An aspartate on the helical surface of the target, a rubrerythrin diiron-binding domain-containing protein from Desulfomonile tiedjei, draws together arginine and tyrosine side chains from both helices of the starting 63-residue minibinder.

Target sequence: MAGEAGRPERMLAAALEKEEQGRNFYREAAEKCSVAPGKELFSTLVIEEEIHIKRIRQISESLQAGNPWTEDWKALKGTNENLRNLMQDRIRLLGPEARAAKGDLDVVEIGIQMEQGSILFYEDELKKASDPLEIEFIKKMIAEEHTHFASLEDLKLFLTDPKSWYIEKEKPSLDGA

Starting binder: DDDEDIREALRELRELGRLRRYIRRQLRESDGEDSDELEEEYDEAAEEQSELIRALFEAFRNQ

Here is the predicted structure of the unmutated complex.
Amino acid sequence: MAGEAGRPERMLAAALEKEEQGRNFYREAAEKCSVAPGKELFSTLVIEEEIHIKRIRQISESLQAGNPWTEDWKALKGTNENLRNLMQDRIRLLGPEARAAKGDLDVVEIGIQMEQGSILFYEDELKKASDPLEIEFIKKMIAEEHTHFASLEDLKLFLTDPKSWYIEKEKPSLDGA
Amino acid sequence: DDDEDIREALRELRELGRLRRYIRRQLRESDGEDSDELEEEYDEAAEEQSELIRALFEAFRNQ
């Protein structure tokens, strides 16, 4: 029990460091990115990381005060369902002849690697979690990190091969069989 | 140059990610003595990825 009581706090401290690193990176990326959809994606990801930071702090403060795992973090909603649609709409405005500026691809790839690292981190912590409330929190964070990863991969495809991006996005989605 | 260094570090990050996923698969299938060695390799790869991401961010910030 003592190890379990200490582990969630250590997980939250490590998660906070990762989320703050991501927020700081995306802030810099938004400032430096040369294409409007990239600037908008990175600016939105700053907001998403701020929400993650606030959730982690709420839970950490509750545990430090001797309380159980709070559910108050659920009121802190991200924009993850709208993120992909927003990006697709912005990219459509540019058209398939748009060109990436020098360096934008490297920045997107760094973001992709950061999101993948966060997914692996939370998945590893999920295996260790036994409190249903902790499990629910970690699963939500994983789902949102996957959305971030997918949006960055989508931007990468557009920047590297915009014609393939338009072909892929214009195909109707088939049944999930 | 700096662009080549960034791309080299990104290639290494991708290799480390593949290594971590491979080790995870081996840990799920392992029932023996190799488990401690695999966990150590996994932790080392995770630490190396963290260091490379931090270095990449610093390089990006200084451009």

That aspartate is the target's D124. From there the site runs past L120, M114 and I110 to F25, with charged residues along its edges. All structures and changes in binding described here are computed, not measured. Each variant makes substitutions in the incumbent, the best binder so far, and is compared with it.

## Variant 1: R61S

The binder's R61, late in helix 2, rests against target E28 and makes a backbone hydrogen bond to K32. The predicted effect of R61S is a probable wash, so the starting design stays. Serine keeps the backbone bond and hydrogen-bonds to E28, apparently a fair trade for the longer side chain.

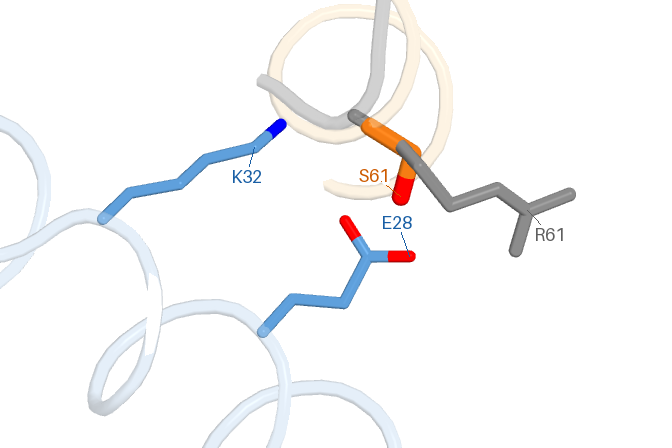
R61S beside target E28 and K32, with the old side chain in gray, the new one in orange and target residues in blue. The close-ups each come from a single predicted structure, whose polar contacts are dashed; a bond that most other predictions lack is treated as absent in the text.

## Variant 2: R7I+L10I

In helix 1, R7 grazes target D106, while L10 lies against D106, E109 and I110. This variant is predicted to bind worse and is dropped. I10 keeps the same partners, I7 has no lasting contact, and binder R24 loses its hydrogen bond to the target's L120 backbone. The lost charge or the poorer helix-forming ability of isoleucine could be responsible.

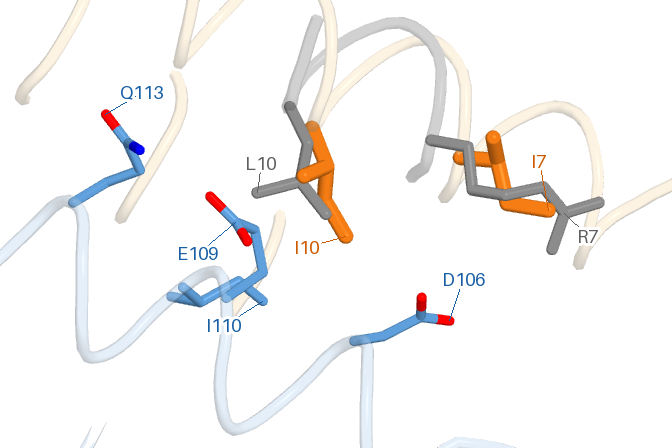
R7I+L10I with target D106, E109, I110 and Q113.

## Variant 3: R14K+R20F

R14 in helix 1 forms a salt bridge with target E109, and R20 forms one with D124 while leaning on L120. In the model, R14K+R20F seems to hurt binding badly, and it is discarded. No reliable bound arrangement emerges. Phenylalanine cannot pair with an acid and lysine has less reach than arginine, but their effects cannot be separated.

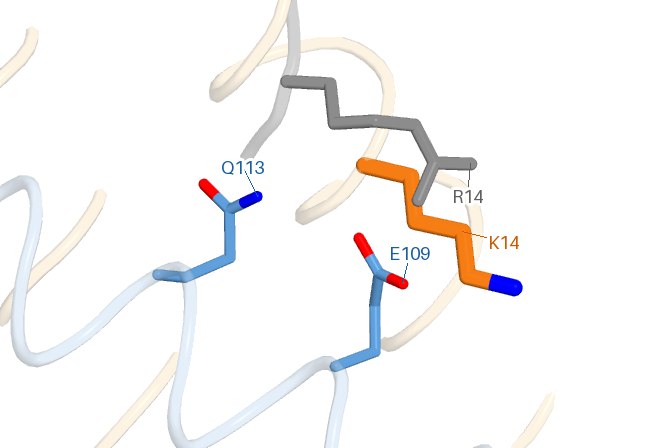
R14K with target E109 and Q113.

## Variant 4: R24Y+I53T

R24 in helix 1 bridges to target E123 and D124 and hydrogen-bonds to the L120 backbone, close to the like-charged K127. I53 in helix 2 contacts M114. Predicted affinity sinks far below that of the incumbent, which stays. The model cannot place this binder with confidence, perhaps because charge pairing and nonpolar packing are weakened together.

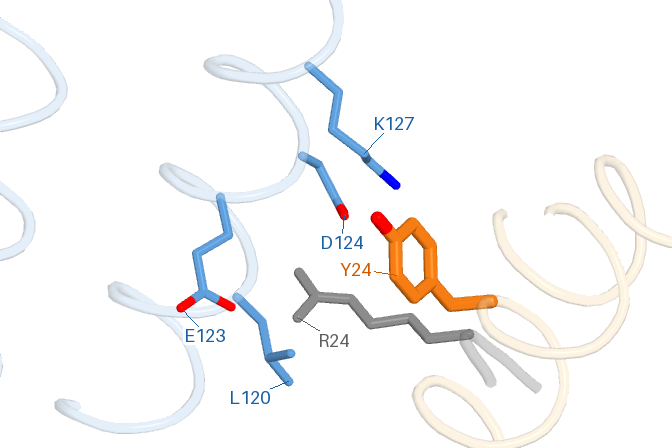
R24Y with target L120, E123, D124 and K127.

## Variant 5: E47R

E47 in helix 2 has no consistent contact with the target. E47R is expected to show binding on par with the incumbent and is not kept. The arginine finds no partner either, which likely explains the tolerance. A salt bridge appears between binder R54 and target E17, without evident benefit.

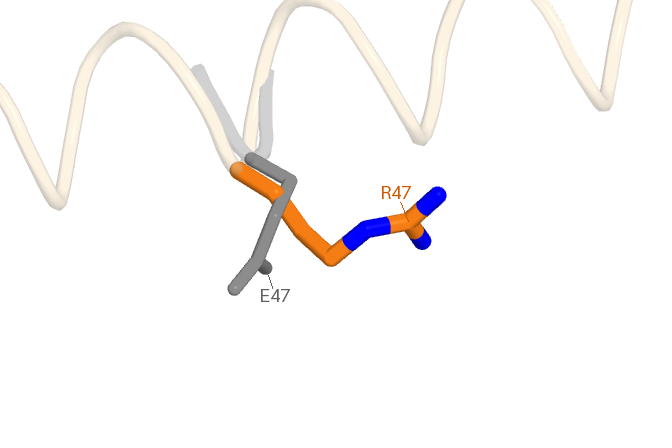
E47R, with no target residue near enough to draw.

## Variant 6: S50D

S50 in helix 2 only brushes target K18. The prediction for S50D is a probable improvement, and it becomes the incumbent. Aspartate forms a salt bridge with K18. Since nothing else is substituted, the gain belongs to this position, most likely from giving a nearby lysine a complementary charge.

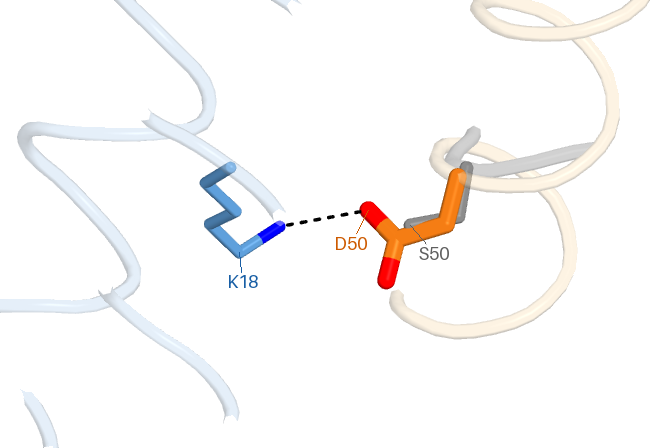
S50D with target K18.

## Variant 7: R24S+F57L

R24 holds its network with target L120, E123 and D124, while F57 in helix 2 sits against target N24, F25 and E28. The variant binds about equally, by prediction, and is not adopted.

S24 trades that network for a hydrogen bond to target K127. L57 settles against Q21, F25 and M114, and binder F60 reaches I110, while the I6 and I53 contacts and R61's backbone bond fade. Gains and losses may cancel, but R24 is evidently replaceable in this setting.

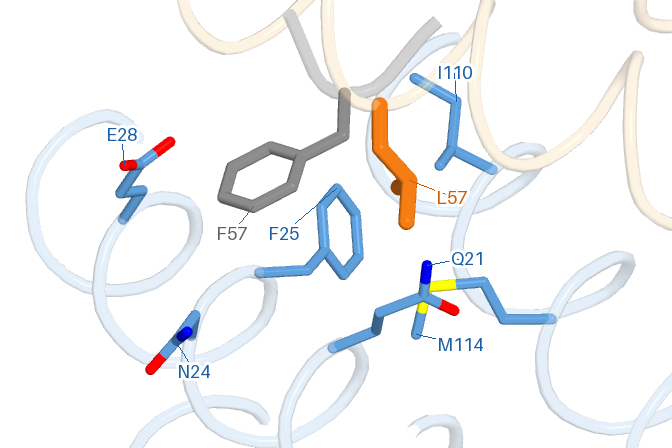
F57L with target Q21, N24, F25, E28, I110 and M114.

## Variant 8: D3R+F57L

D3, at the start of helix 1, lies near the like-charged target D106, and F57 again touches target N24, F25 and E28. D3R+F57L seems to help predicted binding, and both substitutions carry forward.

R3 only skims K102 and D106, but the acid-to-acid approach is gone. L57 again meets Q21, F25 and M114, binder F60 gains I110, and R61 loses its backbone bond. Relieved repulsion and better nonpolar packing are both plausible, and neither substitution is tested alone.

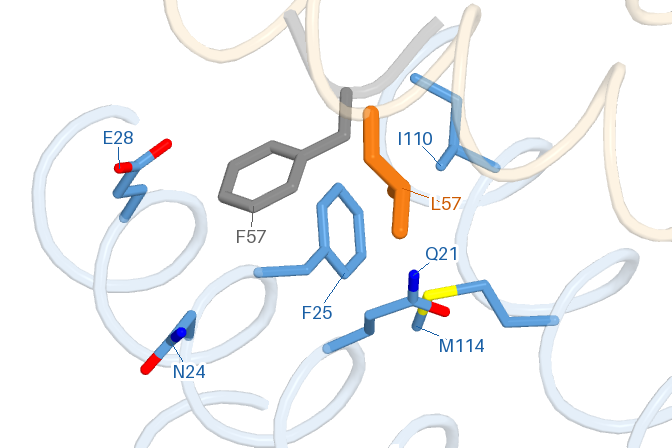
F57L with target Q21, N24, F25, E28, I110 and M114.

## Variant 9: I6F

I6 in helix 1 makes light contact with target D106 and I110. With I6F, computed affinity falls far below the incumbent's, and isoleucine stays. The ring packs against both residues, and binder L10 and R14 add contacts, yet F60 loses I110 and R24 loses its bond to the L120 backbone. The extra bulk may shift the binder out of its preferred seat.

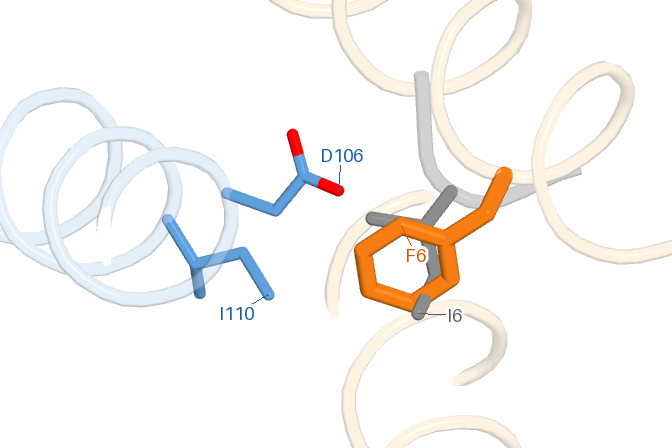
I6F with target D106 and I110.

## Variant 10: Y42F

Y42 in helix 2 lies against target D124 and hydrogen-bonds to it. Y42F is expected to show much weaker binding and is rejected. The ring still touches D124, so the missing hydroxyl is the likely cause: a carboxylate covered by a nonpolar ring pays a high price for losing its hydrogen-bond donor.

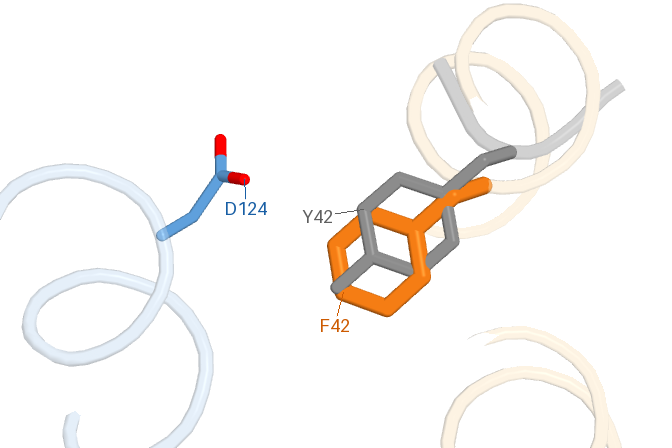
Y42F with target D124.

## Variant 11: L13H

L13 in helix 1 rests on target Q113. L13H is a probable wash in the model, leaving the incumbent unchanged. Histidine keeps the contact and adds a hydrogen bond. Binder L10 and I53 also reach Q113, while F60 loses I110. The new bond may merely repay the cost of taking polar groups out of water.

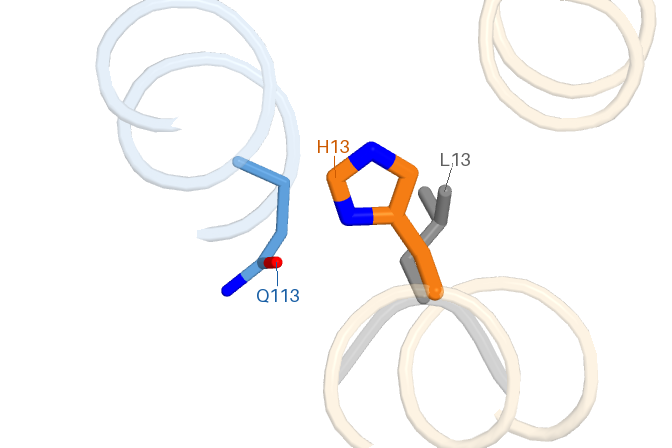
L13H with target Q113.

## Variant 12: I6L+F60V

I6 lightly touches target D106 and I110. F60, late in helix 2, nestles among F25, E28, A29, K32, V107 and I110. This variant is predicted to bind far worse and is set aside.

V60 retains only the backbone hydrogen bond to K32, L6 contacts D106, and binder R7 stops packing there. Emptying the pocket around F60 is the natural explanation, although position 6 has also proved sensitive and may contribute.

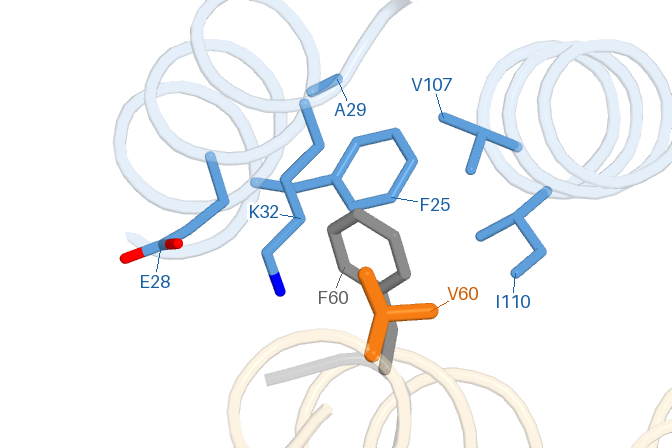
F60V with target F25, E28, A29, K32, V107 and I110.

## Variant 13: R7N+R24L

In the incumbent, R7 lies against target D106 and forms a salt bridge with it, while R24 bonds to E123, D124 and the L120 backbone. The pair seems to hurt modelled binding severely and is not retained.

N7 and L24 hardly reach the target, so salt bridges vanish at both ends of helix 1. Because serine was tolerated at 24 alongside F57L, losing R24 need not be the whole explanation.

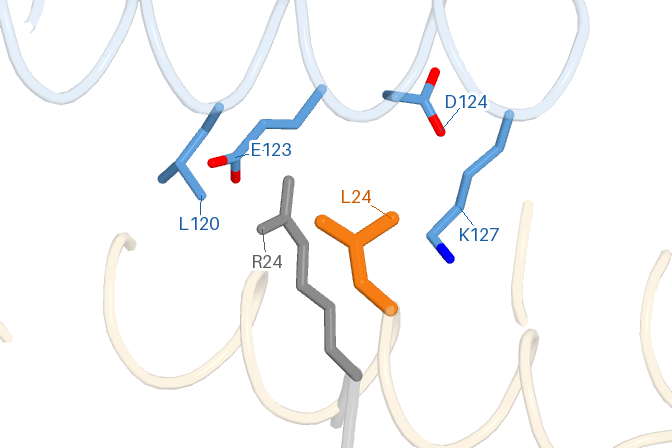
R24L with target L120, E123, D124 and K127.

## Variant 14: Q49F+Q63L

Q49 in helix 2 grazes target G117 and L120, and the terminal Q63 grazes K32. Predicted affinity rises above the incumbent's, and this variant takes its place.

F49 lies on G117, where the absence of a side chain leaves room for a ring, while L63 remains marginal. Binder R3 gains a salt bridge to D106, and I53 reaches Q113. The contacts point toward F49, though the pairing leaves the credit uncertain.

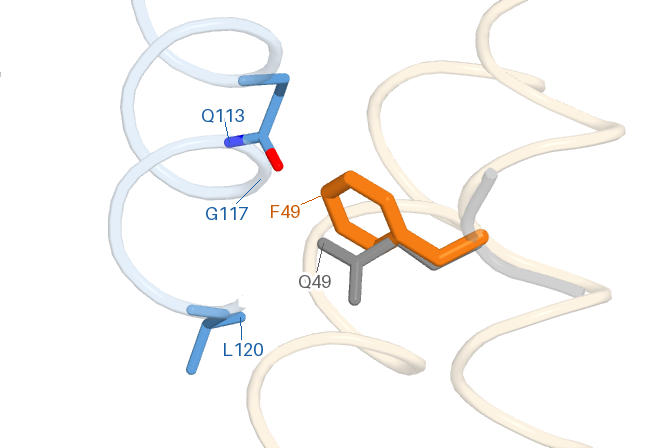
Q49F with target Q113, G117 and L120.

## Variant 15: G17V+R61S

The binder's G17, in helix 1, has no steady partner, and R61 leans on target E28. The expectation is binding on par with the incumbent, which stays. V17 contacts Q116 and L120, and S61 hydrogen-bonds to E28, but binder R3 loses its bridge to D106. These exchanges appear to yield little overall.

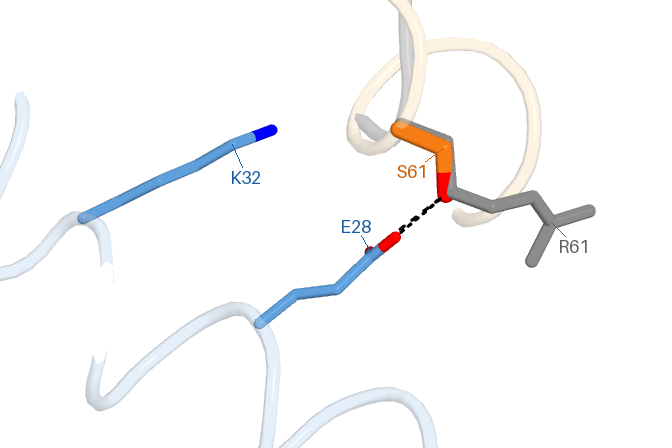
R61S with target E28 and K32.

## Variant 16: F49H

F49 covers target G117. The prediction for F49H is a probable impairment, so phenylalanine remains. Histidine only brushes Q113 and G117, and binder R61 loses contact with E28. A smaller, more polar ring seems less able to cover this patch, supporting a real role for F49.

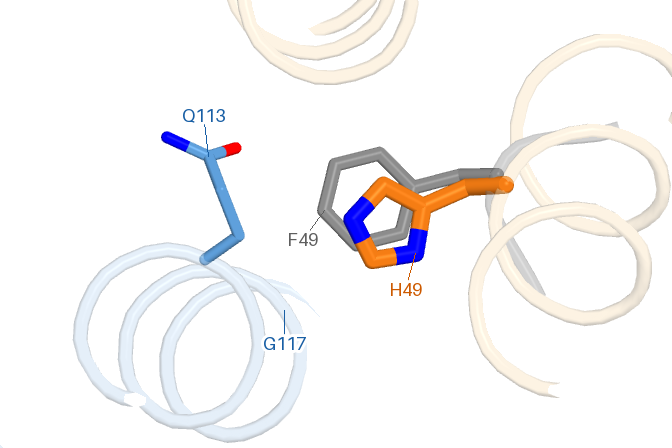
F49H with target Q113 and G117.

## Variant 17: G17V+D31G

Neither G17 in helix 1 nor D31 in the binder's connecting loop contacts the target consistently. The variant is predicted to bind about equally and is not adopted. V17 touches target L120, while G31 has no partner. As in the earlier G17V pairing, the added contact brings no clear gain.

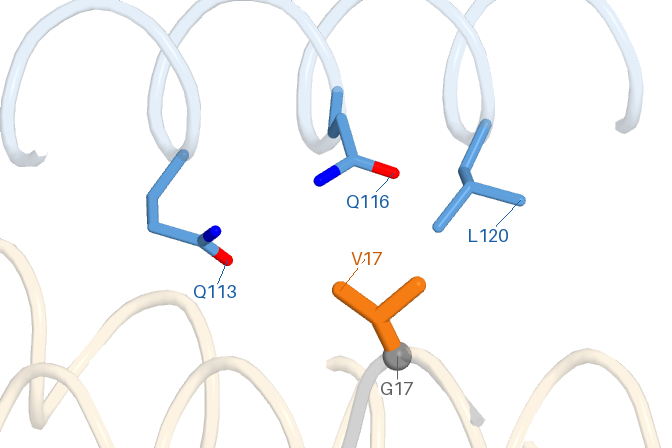
G17V with target Q113, Q116 and L120.

## The resulting design

The best design is variant 14, carrying D3R+Q49F+S50D+F57L+Q63L. It is predicted to bind far better than the start, and its interface is modelled with confidence.

Final binder: DDREDIREALRELRELGRLRRYIRRQLRESDGEDSDELEEEYDEAAEEFDELIRALLEAFRNL

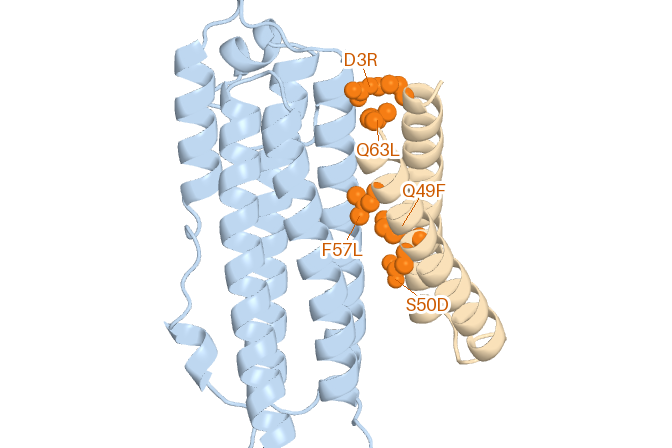
The whole final complex, with the target in pale blue, the binder in pale orange and side chains that differ from the start as orange spheres.

## What the target wants

The predictions favor a nonpolar face on binder helix 2: phenylalanine at 49 over target G117, I53 and L57 against M114, L56 on I110, and a large ring at 60 between F25, V107 and I110. Beside that face, single substitutions give the clearest polar preferences: aspartate at 50 for target K18, and tyrosine at 42 to donate a hydrogen bond to D124.

On helix 1, they favor arginines facing the target's acids, with R3 and R7 at D106, R14 at E109, R20 at D124, and R24 at E123 and D124. That evidence comes from paired substitutions, so individual contributions remain uncertain. Binder positions 13, 17, 31, 47 and 61 tolerate the changes tried without predicted gain.

The models argue against phenylalanine at 6, histidine at 49 and removing the hydroxyl at 42. Less directly, they discourage shrinking F60 or stripping arginines from helix 1. Extra contacts alone are a poor guide, especially when they come at the expense of those already in place.